# Substitutions in a minibinder designed against dihydrofolate reductase

Target, bacterial dihydrofolate reductase: MKIILIAAMAKNRVIGRDNAIPWHIPGEQQRFKAITMGHTLIMGRKTFESIGRALPGRKTIIISRNIEYQAKGCLTATSLTEALALCPKEATIFIAGGGEIYRQALEMAEAIYLTVLDREVDGEVLFPEFDPEQLRKISAERVNGPEAYTFSVYQR

Starting binder, 85 residues: SREREEAIERVVERAEGFGPEELRRFKEALIEALKSMELEDIKYLKKLFEIYLDAADDPEKIEVLQEILTVIQEGAEEAYRRERQ

Predicted structure:
């Protein structure tokens, strides 16, 4: 079982904004699709509802405390532990948010795939801090443009 | 409202049938339409176009869809500013 966090954040670590629009990072969605295709996504209910539907070609497991929560084309679980129990032993699993799910999964993850914007944004939900000496940056790709960002891979 | 959400859904369903040139014309028309939309409706439109982009395979359509999402994002930011004044 391979657990990977995949996230996009601002320079100040913000990953979400209540009652505000999320930013748009050109090209990031296509990179996300390419990385996750054929694999499993685990995410919290709020993150899933912001996406709106199961993404084609990816097995989606939604974490919700509500045992009766259902979404078309998805599996549901009441905890990260339960969600992981629904996965085959050889699965590659991408944790796609939100902040609480990232915090819970961080210590069990072997990698973090992280997009960081060149700017700060106001927001309340932060990506958890992690020790770069324990998760070494093994690659980085700078993408310039109107919304400049760096895509980095950190690995244990 | 549910009625406005259904109208937005129909617009996106039609756009899913467009080729790249029709999508470019749609983008130009969308710039003006966004000026009169409420923030919550623009956010719903954005969600549907993100789903469309995820499903797209044609590189030329992908390029135009990314431009459309940039336009939608700018419209959402303008609507946010209007509602805060």
């Amino acid at each position: 079982m391979k657990i990977i966090l995949i996230a996009a954040m601002a320079k100040n670590r913000v990953i979400g904004r209540d009652n505000a629009i999320p930013w748009h990072i050109p090209g990031e969605q296509q990179r996300f699709k390419a990385i996750t295709m054929g694999h499993t996504l685990i995410m919290g209910r709020k993150t899933f509802e912001s996406i709106g539907r199961a993404l084609p070609g990816r097995k989606t497991i939604i974490i919700s405390r509500n045992i009766e929560y259902q979404a078309k084309g998805c599996l549901t679980a009441t905890s990260l532990t339960e969600a992981l129990a629904l996965c085959p032993k050889e699965a590659t699993i991408f944790i796609a948010g939100g902040g609480e799910i990232y915090r819970q999964a961080l210590e069990m993850a072997e990698a973090i795939y992280l997009t960081v914007l060149d700017r700060e944004v106001d927001g309340e939900v932060l990506f958890p801090e992690f020790d770069p000496e324990q998760l070494r940056k093994i690659s980085a790709e700078r993408v310039n443009g109107p919304e400049a960002y760096t895509f980095s891979v950190y690995q244990r | 409202s549910r009625e406005r959400e259904e109208a937005i859904e129909r617009v996106v369903e039609r756009a899913e049938g467009f080729g790249p040139e029709e999508l470019r014309r749609f983008k130009e028309a969308l710039i003006e339409a966004l000026k009169s939309m409420e923030l919550e409706d623009i956010k719903y439109l954005k969600k549907l176009f993100e789903i469309y982009l995820d499903a797209a395979d044609d590189p030329e359509k992908i390029e135009v869809l990314q431009e459309i999402l940039t336009v939608i994002q700018e419209g959402a930011e303008e609507a946010y500013r209007r509602e805060r004044q």

All structures were computed, and each effect reflects a model's assessment of the interface rather than a measurement.

## 1. L53Y/A76I

In the starting design, the initial reference, binder Leu53 (helix 3) lay against target Gln29 and hydrogen-bonded through its backbone to Gln30. Binder Ala76 (helix 4) met target Ile21.

The pair was predicted to be severely damaging and was discarded. No reliable complex emerged, possibly because one or both sites lacked room for a larger side chain.

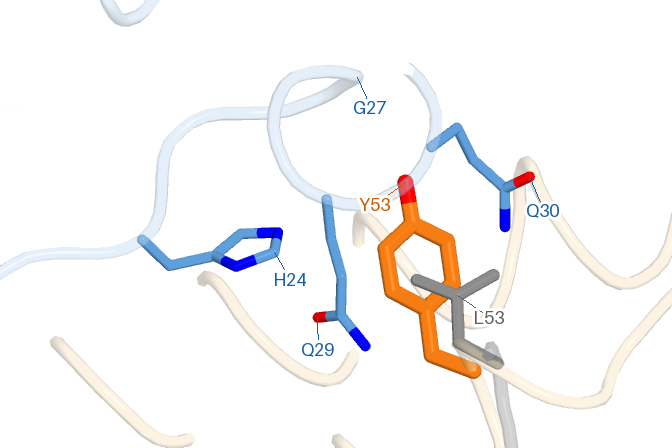
L53Y near target His24, Gly27, Gln29 and Gln30, with the old side chain gray, the new one orange and target residues blue. The close-ups each come from a single predicted structure, whose polar contacts are dashed; the text goes by what most predictions agree on, which may be fewer bonds.

## 2. L39Q/I51N

Both sites lay in binder helix 3, where Leu39 grazed target Ile21 and Ile51 rested against target Arg53.

Predicted binding was improved, and this variant became the reference. Binder Asn51 stayed against target Arg53 and added hydrogen bonds to it and to the backbone of target Ile51, while Gln39 only brushed target Asp18. Binder Lys43 and Lys46 also gained bonds to the target backbone. An amide plausibly suited the exposed backbone near position 51, although its effect was not isolated.

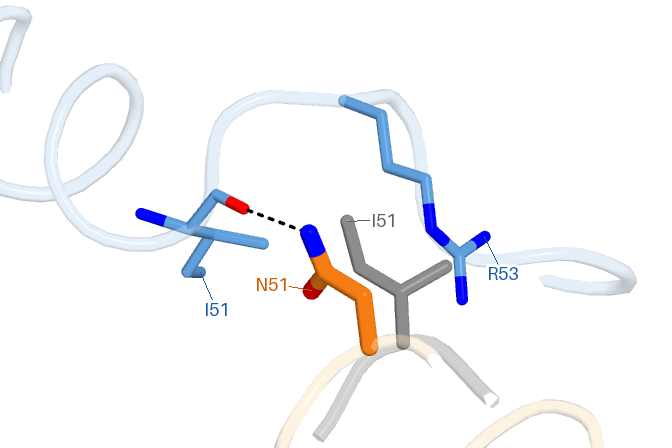
I51N beside target Ile51 and Arg53.

## 3. D54F/Q66W

Binder Asp54 (helix 3) formed a salt bridge with target Arg58 and bonded through its backbone to Lys33. Binder Gln66 (helix 4) contacted target Pro26 and hydrogen-bonded to Gln30.

Predicted binding was sharply reduced, and the reference stood. The variant could not be placed with confidence. Bulky aromatics probably made poor replacements for these polar groups, and phenylalanine could not form a salt bridge.

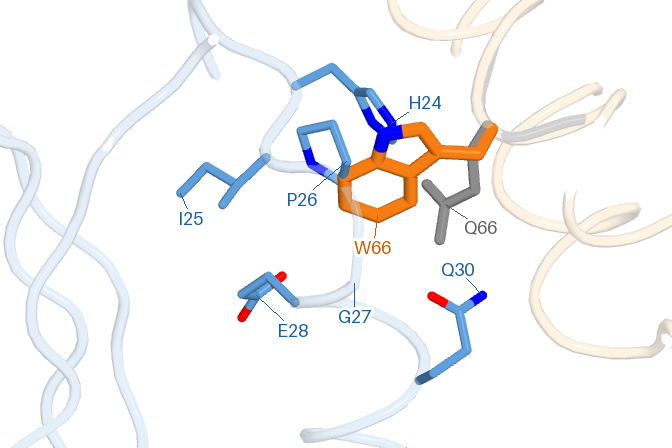
Q66W, overlaid on the earlier design's pose, with target His24 through Glu28 and Gln30.

## 4. K47R/Q66H

Binder Lys47 (helix 3) hydrogen-bonded to the backbone of target Glu49 and lay along Ser50 and Ile51. Binder Gln66 engaged target Pro26 and Gln30.

The variant was predicted to bind more weakly and was set aside. Both new residues kept these partners, with Arg47 also reaching target Gly52 and His66 bonding to target His24. The contacts did not explain the decline.

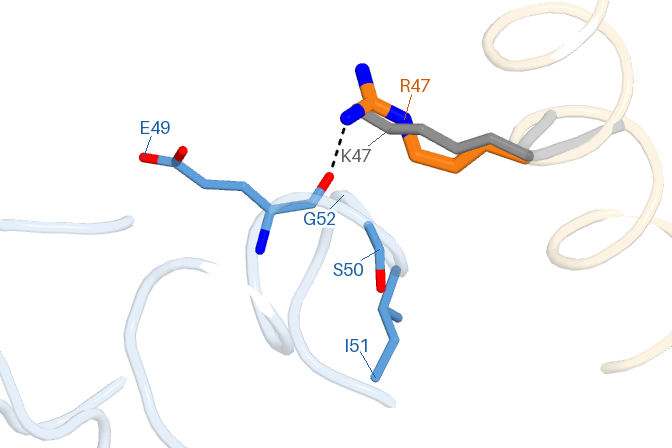
K47R beside target Glu49, Ser50, Ile51 and Gly52.

## 5. D54E/E77Y

Each original residue formed a salt bridge, binder Asp54 with target Arg58 and binder Glu77 (helix 4) with target Arg17.

These substitutions were predicted to diminish binding greatly and were dropped. No dependable binding mode was found. Glutamate preserved the charge at position 54, so its extra length, the loss of the acid at 77, or both may have been responsible.

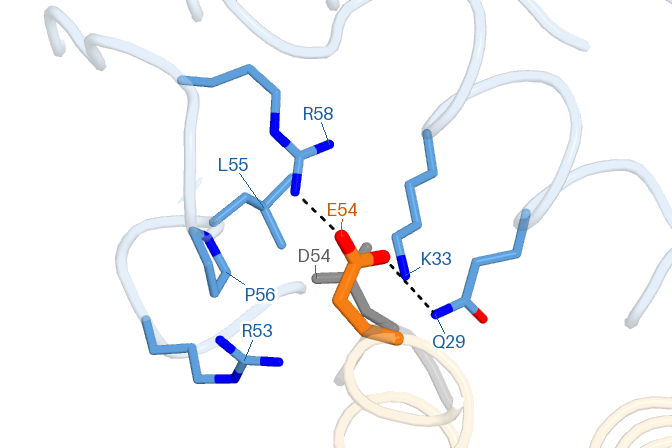
D54E among target Gln29, Lys33, Arg53, Leu55, Pro56 and Arg58.

## 6. Q39Y/A56T

Binder Gln39 skimmed target Asp18, and Ala56, in the loop after binder helix 3, bonded through its backbone to target Lys33.

The combination was predicted to be advantageous and was carried forward. Tyr39 made only glancing contact with target Arg17 and Asp18, as did Thr56 with target Lys33, and binder Gln66 lost its bond to target Gln30. These contacts offered no clear reason for the gain.

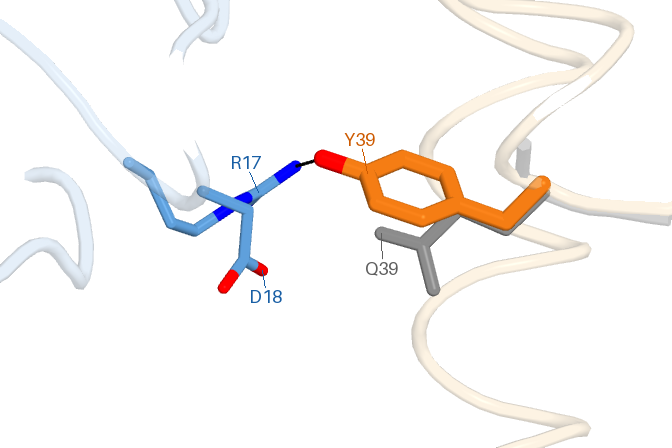
Q39Y near target Arg17 and Asp18.

## 7. I62A/R84I

In binder helix 4, Ile62 leaned on target Gln30 and Arg84 formed a salt bridge with target Asp18.

Predicted binding was reduced, so neither substitution was kept. Ala62 scarcely reached target Gln30, and Ile84 had no lasting partner. The lost packing and charge pairing apparently outweighed a restored bond between binder Gln66 and target Gln30.

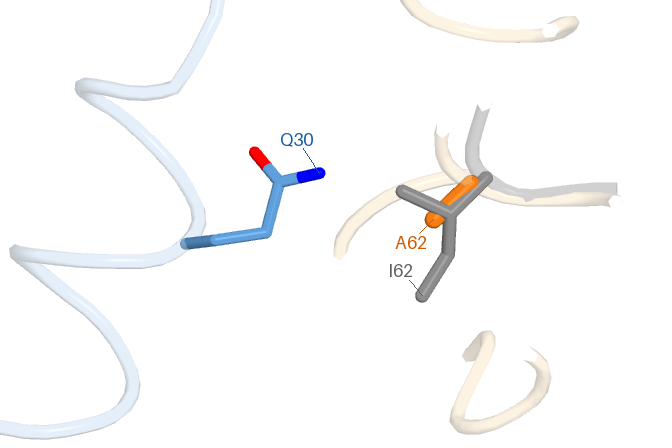
I62A opposite target Gln30.

## 8. K43S/A55W

In binder helix 3, Lys43 hydrogen-bonded to the backbone of target Asp18, while Ala55 lay at the fringe of target Lys33 and Arg53.

The pair was predicted to be damaging and was not adopted. Ser43 lost contact with the target, probably because it was too short. Despite its size, Trp55 only grazed target Lys33, Arg53 and Pro56, offering little compensation.

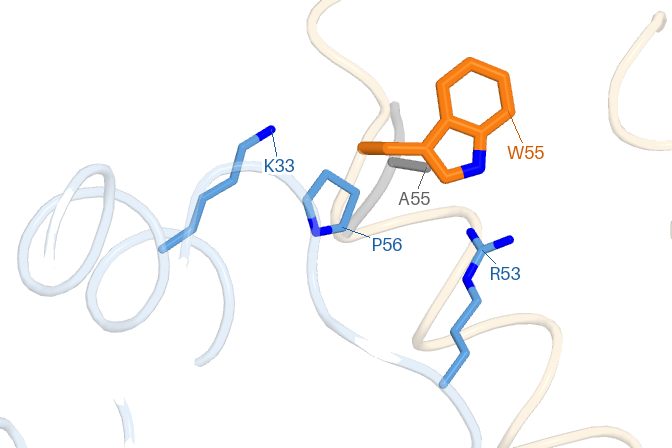
A55W near target Lys33, Arg53 and Pro56.

## 9. K43A/N51E

Binder Lys43 bonded to the backbone of target Asp18, and binder Asn51 to target Arg53 and the backbone of target Ile51.

Weaker binding was predicted, leaving the reference in place. Glu51 gained a salt bridge with target Arg53 but gave up the asparagine's hydrogen bonds, and Ala43 made no persistent contact. As in variant 8, shortening Lys43 may have been costly, so the glutamate could not be judged separately.

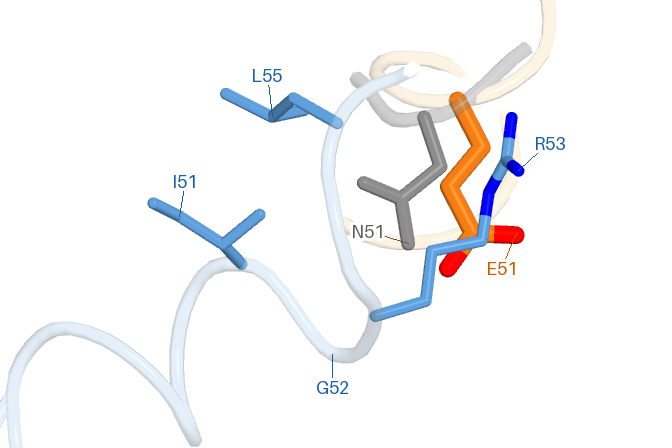
N51E beside target Ile51, Gly52, Arg53 and Leu55.

## 10. E50R/Q73H

Binder Glu50 (helix 3) bonded to target Gln29 through its backbone alone. Binder Gln73 (helix 4) lay across target Pro22, Trp23 and His24 and hydrogen-bonded to the Pro22 backbone.

The substitutions were predicted to boost binding substantially, giving a new reference. Arg50 kept the backbone bond, and its side chain now lay along target Gln29 and hydrogen-bonded to it. His73 retained only target Trp23 and His24, and the bridge from binder Arg84 to target Asp18 was absent in this model. The fuller engagement of Gln29 was a plausible source of the gain, though the histidine ring may also have helped.

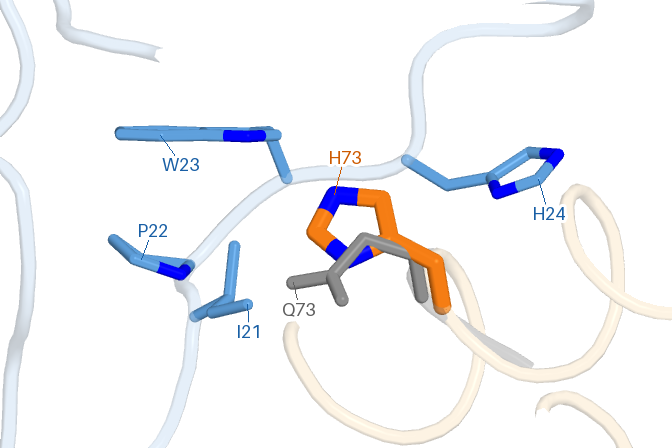
Q73H beside target Ile21, Pro22, Trp23 and His24.

## 11. Y44F/Q66D

Binder Tyr44 (helix 3) had no consistent target contact. In the current reference, binder Gln66 touched target Pro26 and bonded to the Gly27 backbone and, through its own backbone, to His24.

This variant was predicted to bind more tightly and replaced the reference. Asp66 preserved those interactions and added a side-chain hydrogen bond to target His24, while Phe44 stayed clear of the target. The short carboxylate probably suited this loop, although an indirect effect of Phe44 could not be excluded.

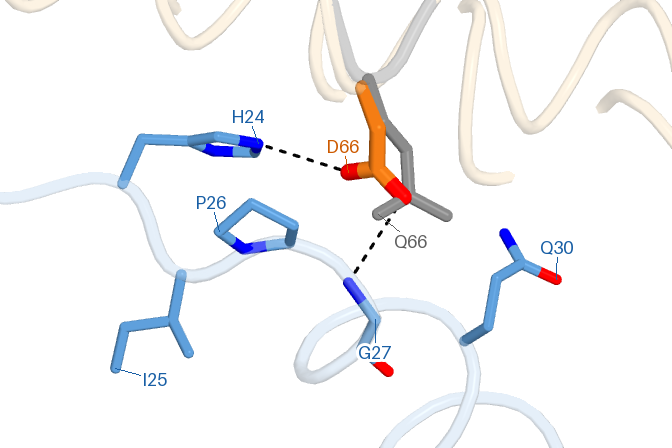
Q66D with target His24, Ile25, Pro26, Gly27 and Gln30.

## 12. R50M/H73F

Binder Arg50 lay along target Gln29 and hydrogen-bonded to it, and binder His73 rested on target Trp23 and His24.

Predicted binding fell, and the pair was rejected. Met50 kept the packing and backbone bond but lost the side-chain bond to target Gln29. Phe73 extended its contacts to target Pro22. Polar character therefore seemed useful at one or both positions.

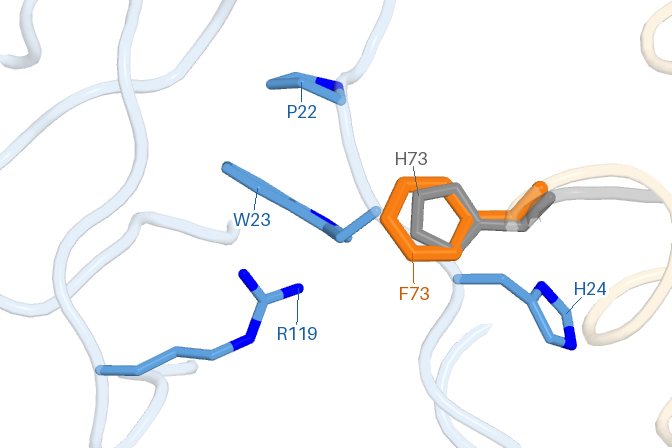
H73F near target Pro22, Trp23, His24 and Arg119.

## 13. D54N/T56W

Binder Asp54 paired with target Arg58, and in the reference both it and binder Thr56 bonded through their backbones to target Lys33.

A large loss of binding was predicted, and the reference was retained. Asn54 contacted only target Leu55, Trp56 merely brushed target Lys33, and binder Arg50 lost its bonds to target Gln29. Because asparagine resembles aspartate in size, the result suggested a need for the charge, though the bulky tryptophan may have contributed.

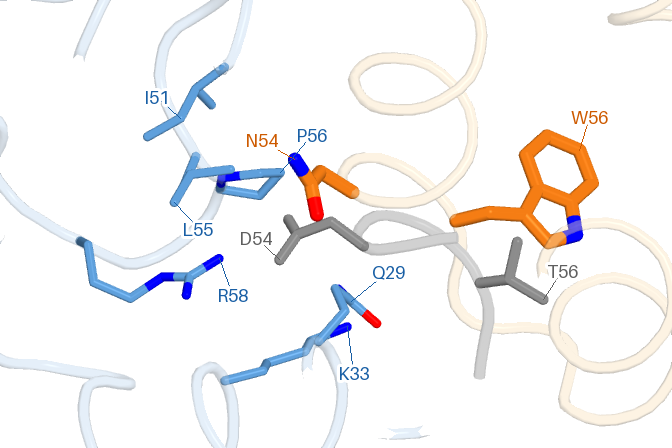
D54N/T56W with target Gln29, Lys33, Ile51, Leu55, Pro56 and Arg58.

## 14. D54L/L69Y

Binder Asp54 engaged target Lys33 and Arg58, while binder Leu69 (helix 4) sat against target His24.

The variant was predicted to bind much more weakly and was discarded. Leu54 settled against target Gln29 and Leu55, and Tyr69 remained on target His24. Binder Arg50 again lost its bonds to target Gln29, and binder Lys46 lost one to the target Trp23 backbone. Nonpolar contact apparently could not replace the salt bridge, which may have helped position helix 3.

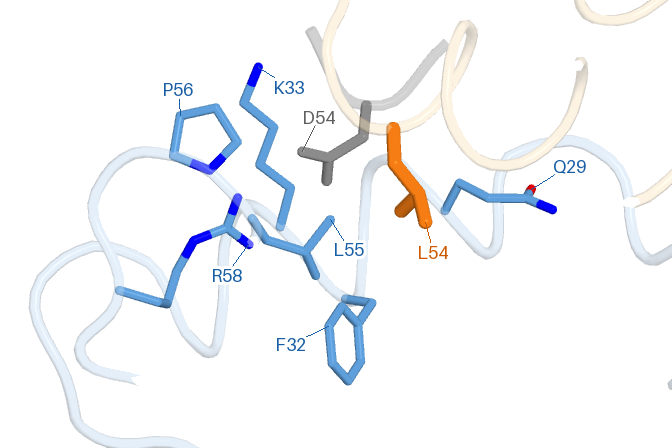
D54L among target Gln29, Phe32, Lys33, Leu55, Pro56 and Arg58.

## 15. Y39E/R84K

Binder Tyr39 lightly touched target Arg17, Asp18 and Ala20. Binder Arg84 again formed its salt bridge with target Asp18 in this reference.

The substitutions were predicted to diminish binding and were not retained. Glu39 brought a negative charge close to target Asp18, and Lys84, though still positive, had no stable partner. Both changes probably worsened the electrostatics around that aspartate.

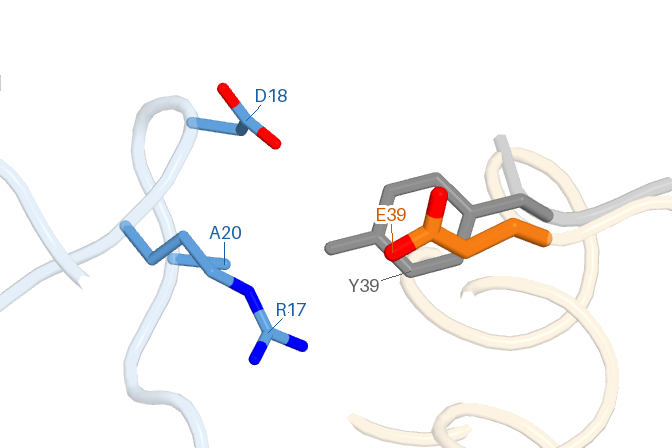
Y39E near target Arg17, Asp18 and Ala20.

## 16. L69I/H73F

Binder Leu69 and His73, a helical turn apart, both contacted target His24, and His73 also met Trp23.

Predicted binding was greatly reduced, and the reference stayed. Both new residues kept these partners, and Phe73 added target Pro22, so the contacts did not account for the loss. The drop exceeded that of variant 12, which also carried H73F, hinting that β-branched isoleucine fitted poorly at position 69.

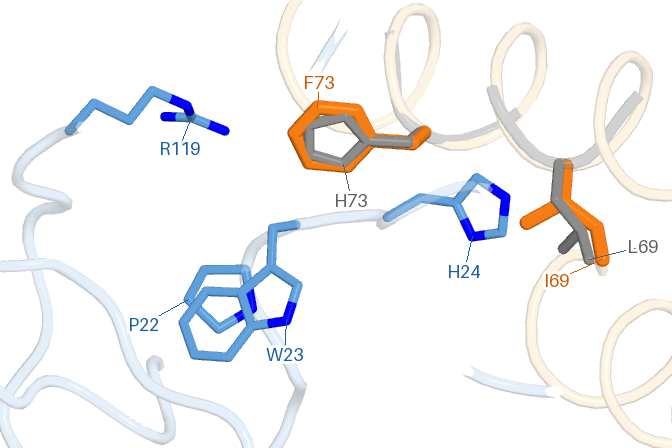
H73F/L69I with target Pro22, Trp23, His24 and Arg119.

## 17. E40F/L69A

Binder Glu40 (helix 3) made no sustained contact with the target, whereas binder Leu69 lay against target His24.

The pair was predicted to be damaging and was dropped. Phe40 found no partner, and Ala69 still touched target His24. Alanine presumably covered less of the ring, although an exposed phenylalanine might also have been unfavorable.

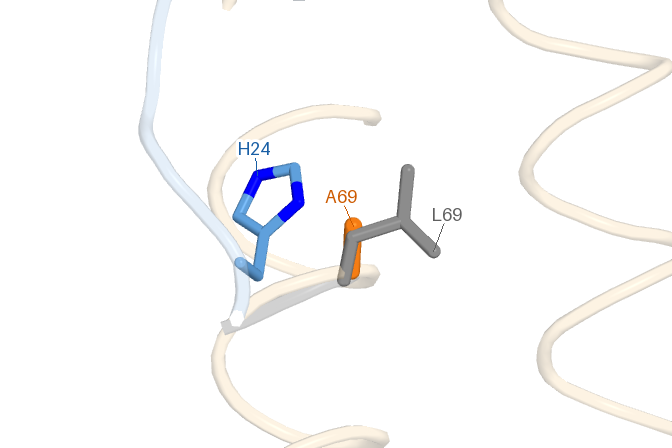
L69A opposite target His24.

## Final design and interface preferences

Variant 11 was the best design overall. It carried L39Y/Y44F/E50R/I51N/A56T/Q66D/Q73H, had a confidently modelled interface, and was predicted to bind much more tightly than the starting design.

Final binder: SREREEAIERVVERAEGFGPEELRRFKEALIEALKSMEYEDIKFLKKLFRNYLDATDDPEKIEVLDEILTVIHEGAEEAYRRERQ

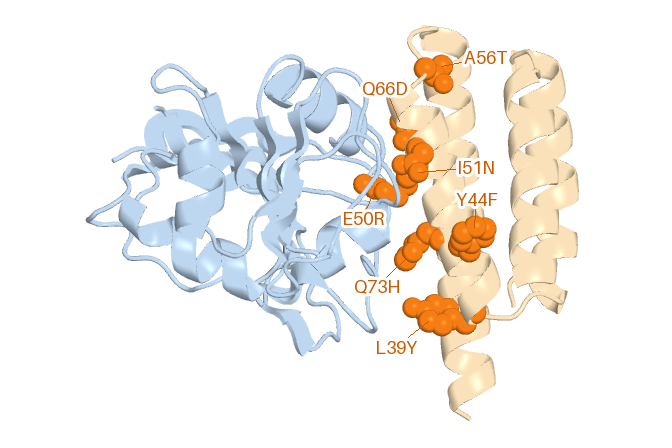
The whole final complex, with the target pale blue, the binder pale orange and side chains differing from the start shown as orange spheres.

The predictions favored a largely polar interface on binder helices 3 and 4, although paired substitutions left each residue's share uncertain. The most consistent preference was for binder Asp54, a short acid facing target Arg58. Every variant that replaced it, even with glutamate or asparagine, suffered a large predicted loss.

Elsewhere on binder helix 3, the predictions favored Arg50 as a long hydrogen-bond donor to target Gln29, with Leu53 alongside. They also favored the amide of Asn51 near target Ile51 and Arg53, and long lysines at 43 and 47 to reach the target backbone. On binder helix 4, they favored Asp66, Leu69 and His73 around target His24, combining a short acid, an aliphatic side chain without β-branching and a polar ring. Binder Ile62 supplied packing against target Gln30, and binder Glu77 and Arg84 complemented the charges of target Arg17 and Asp18.

The predictions argued against removing these salt bridges, shortening binder residues 43, 62 or 69, placing an acid near target Asp18, or introducing large aromatics at binder positions 53 to 56 or 66. Additional contacts alone did not reliably improve predicted binding.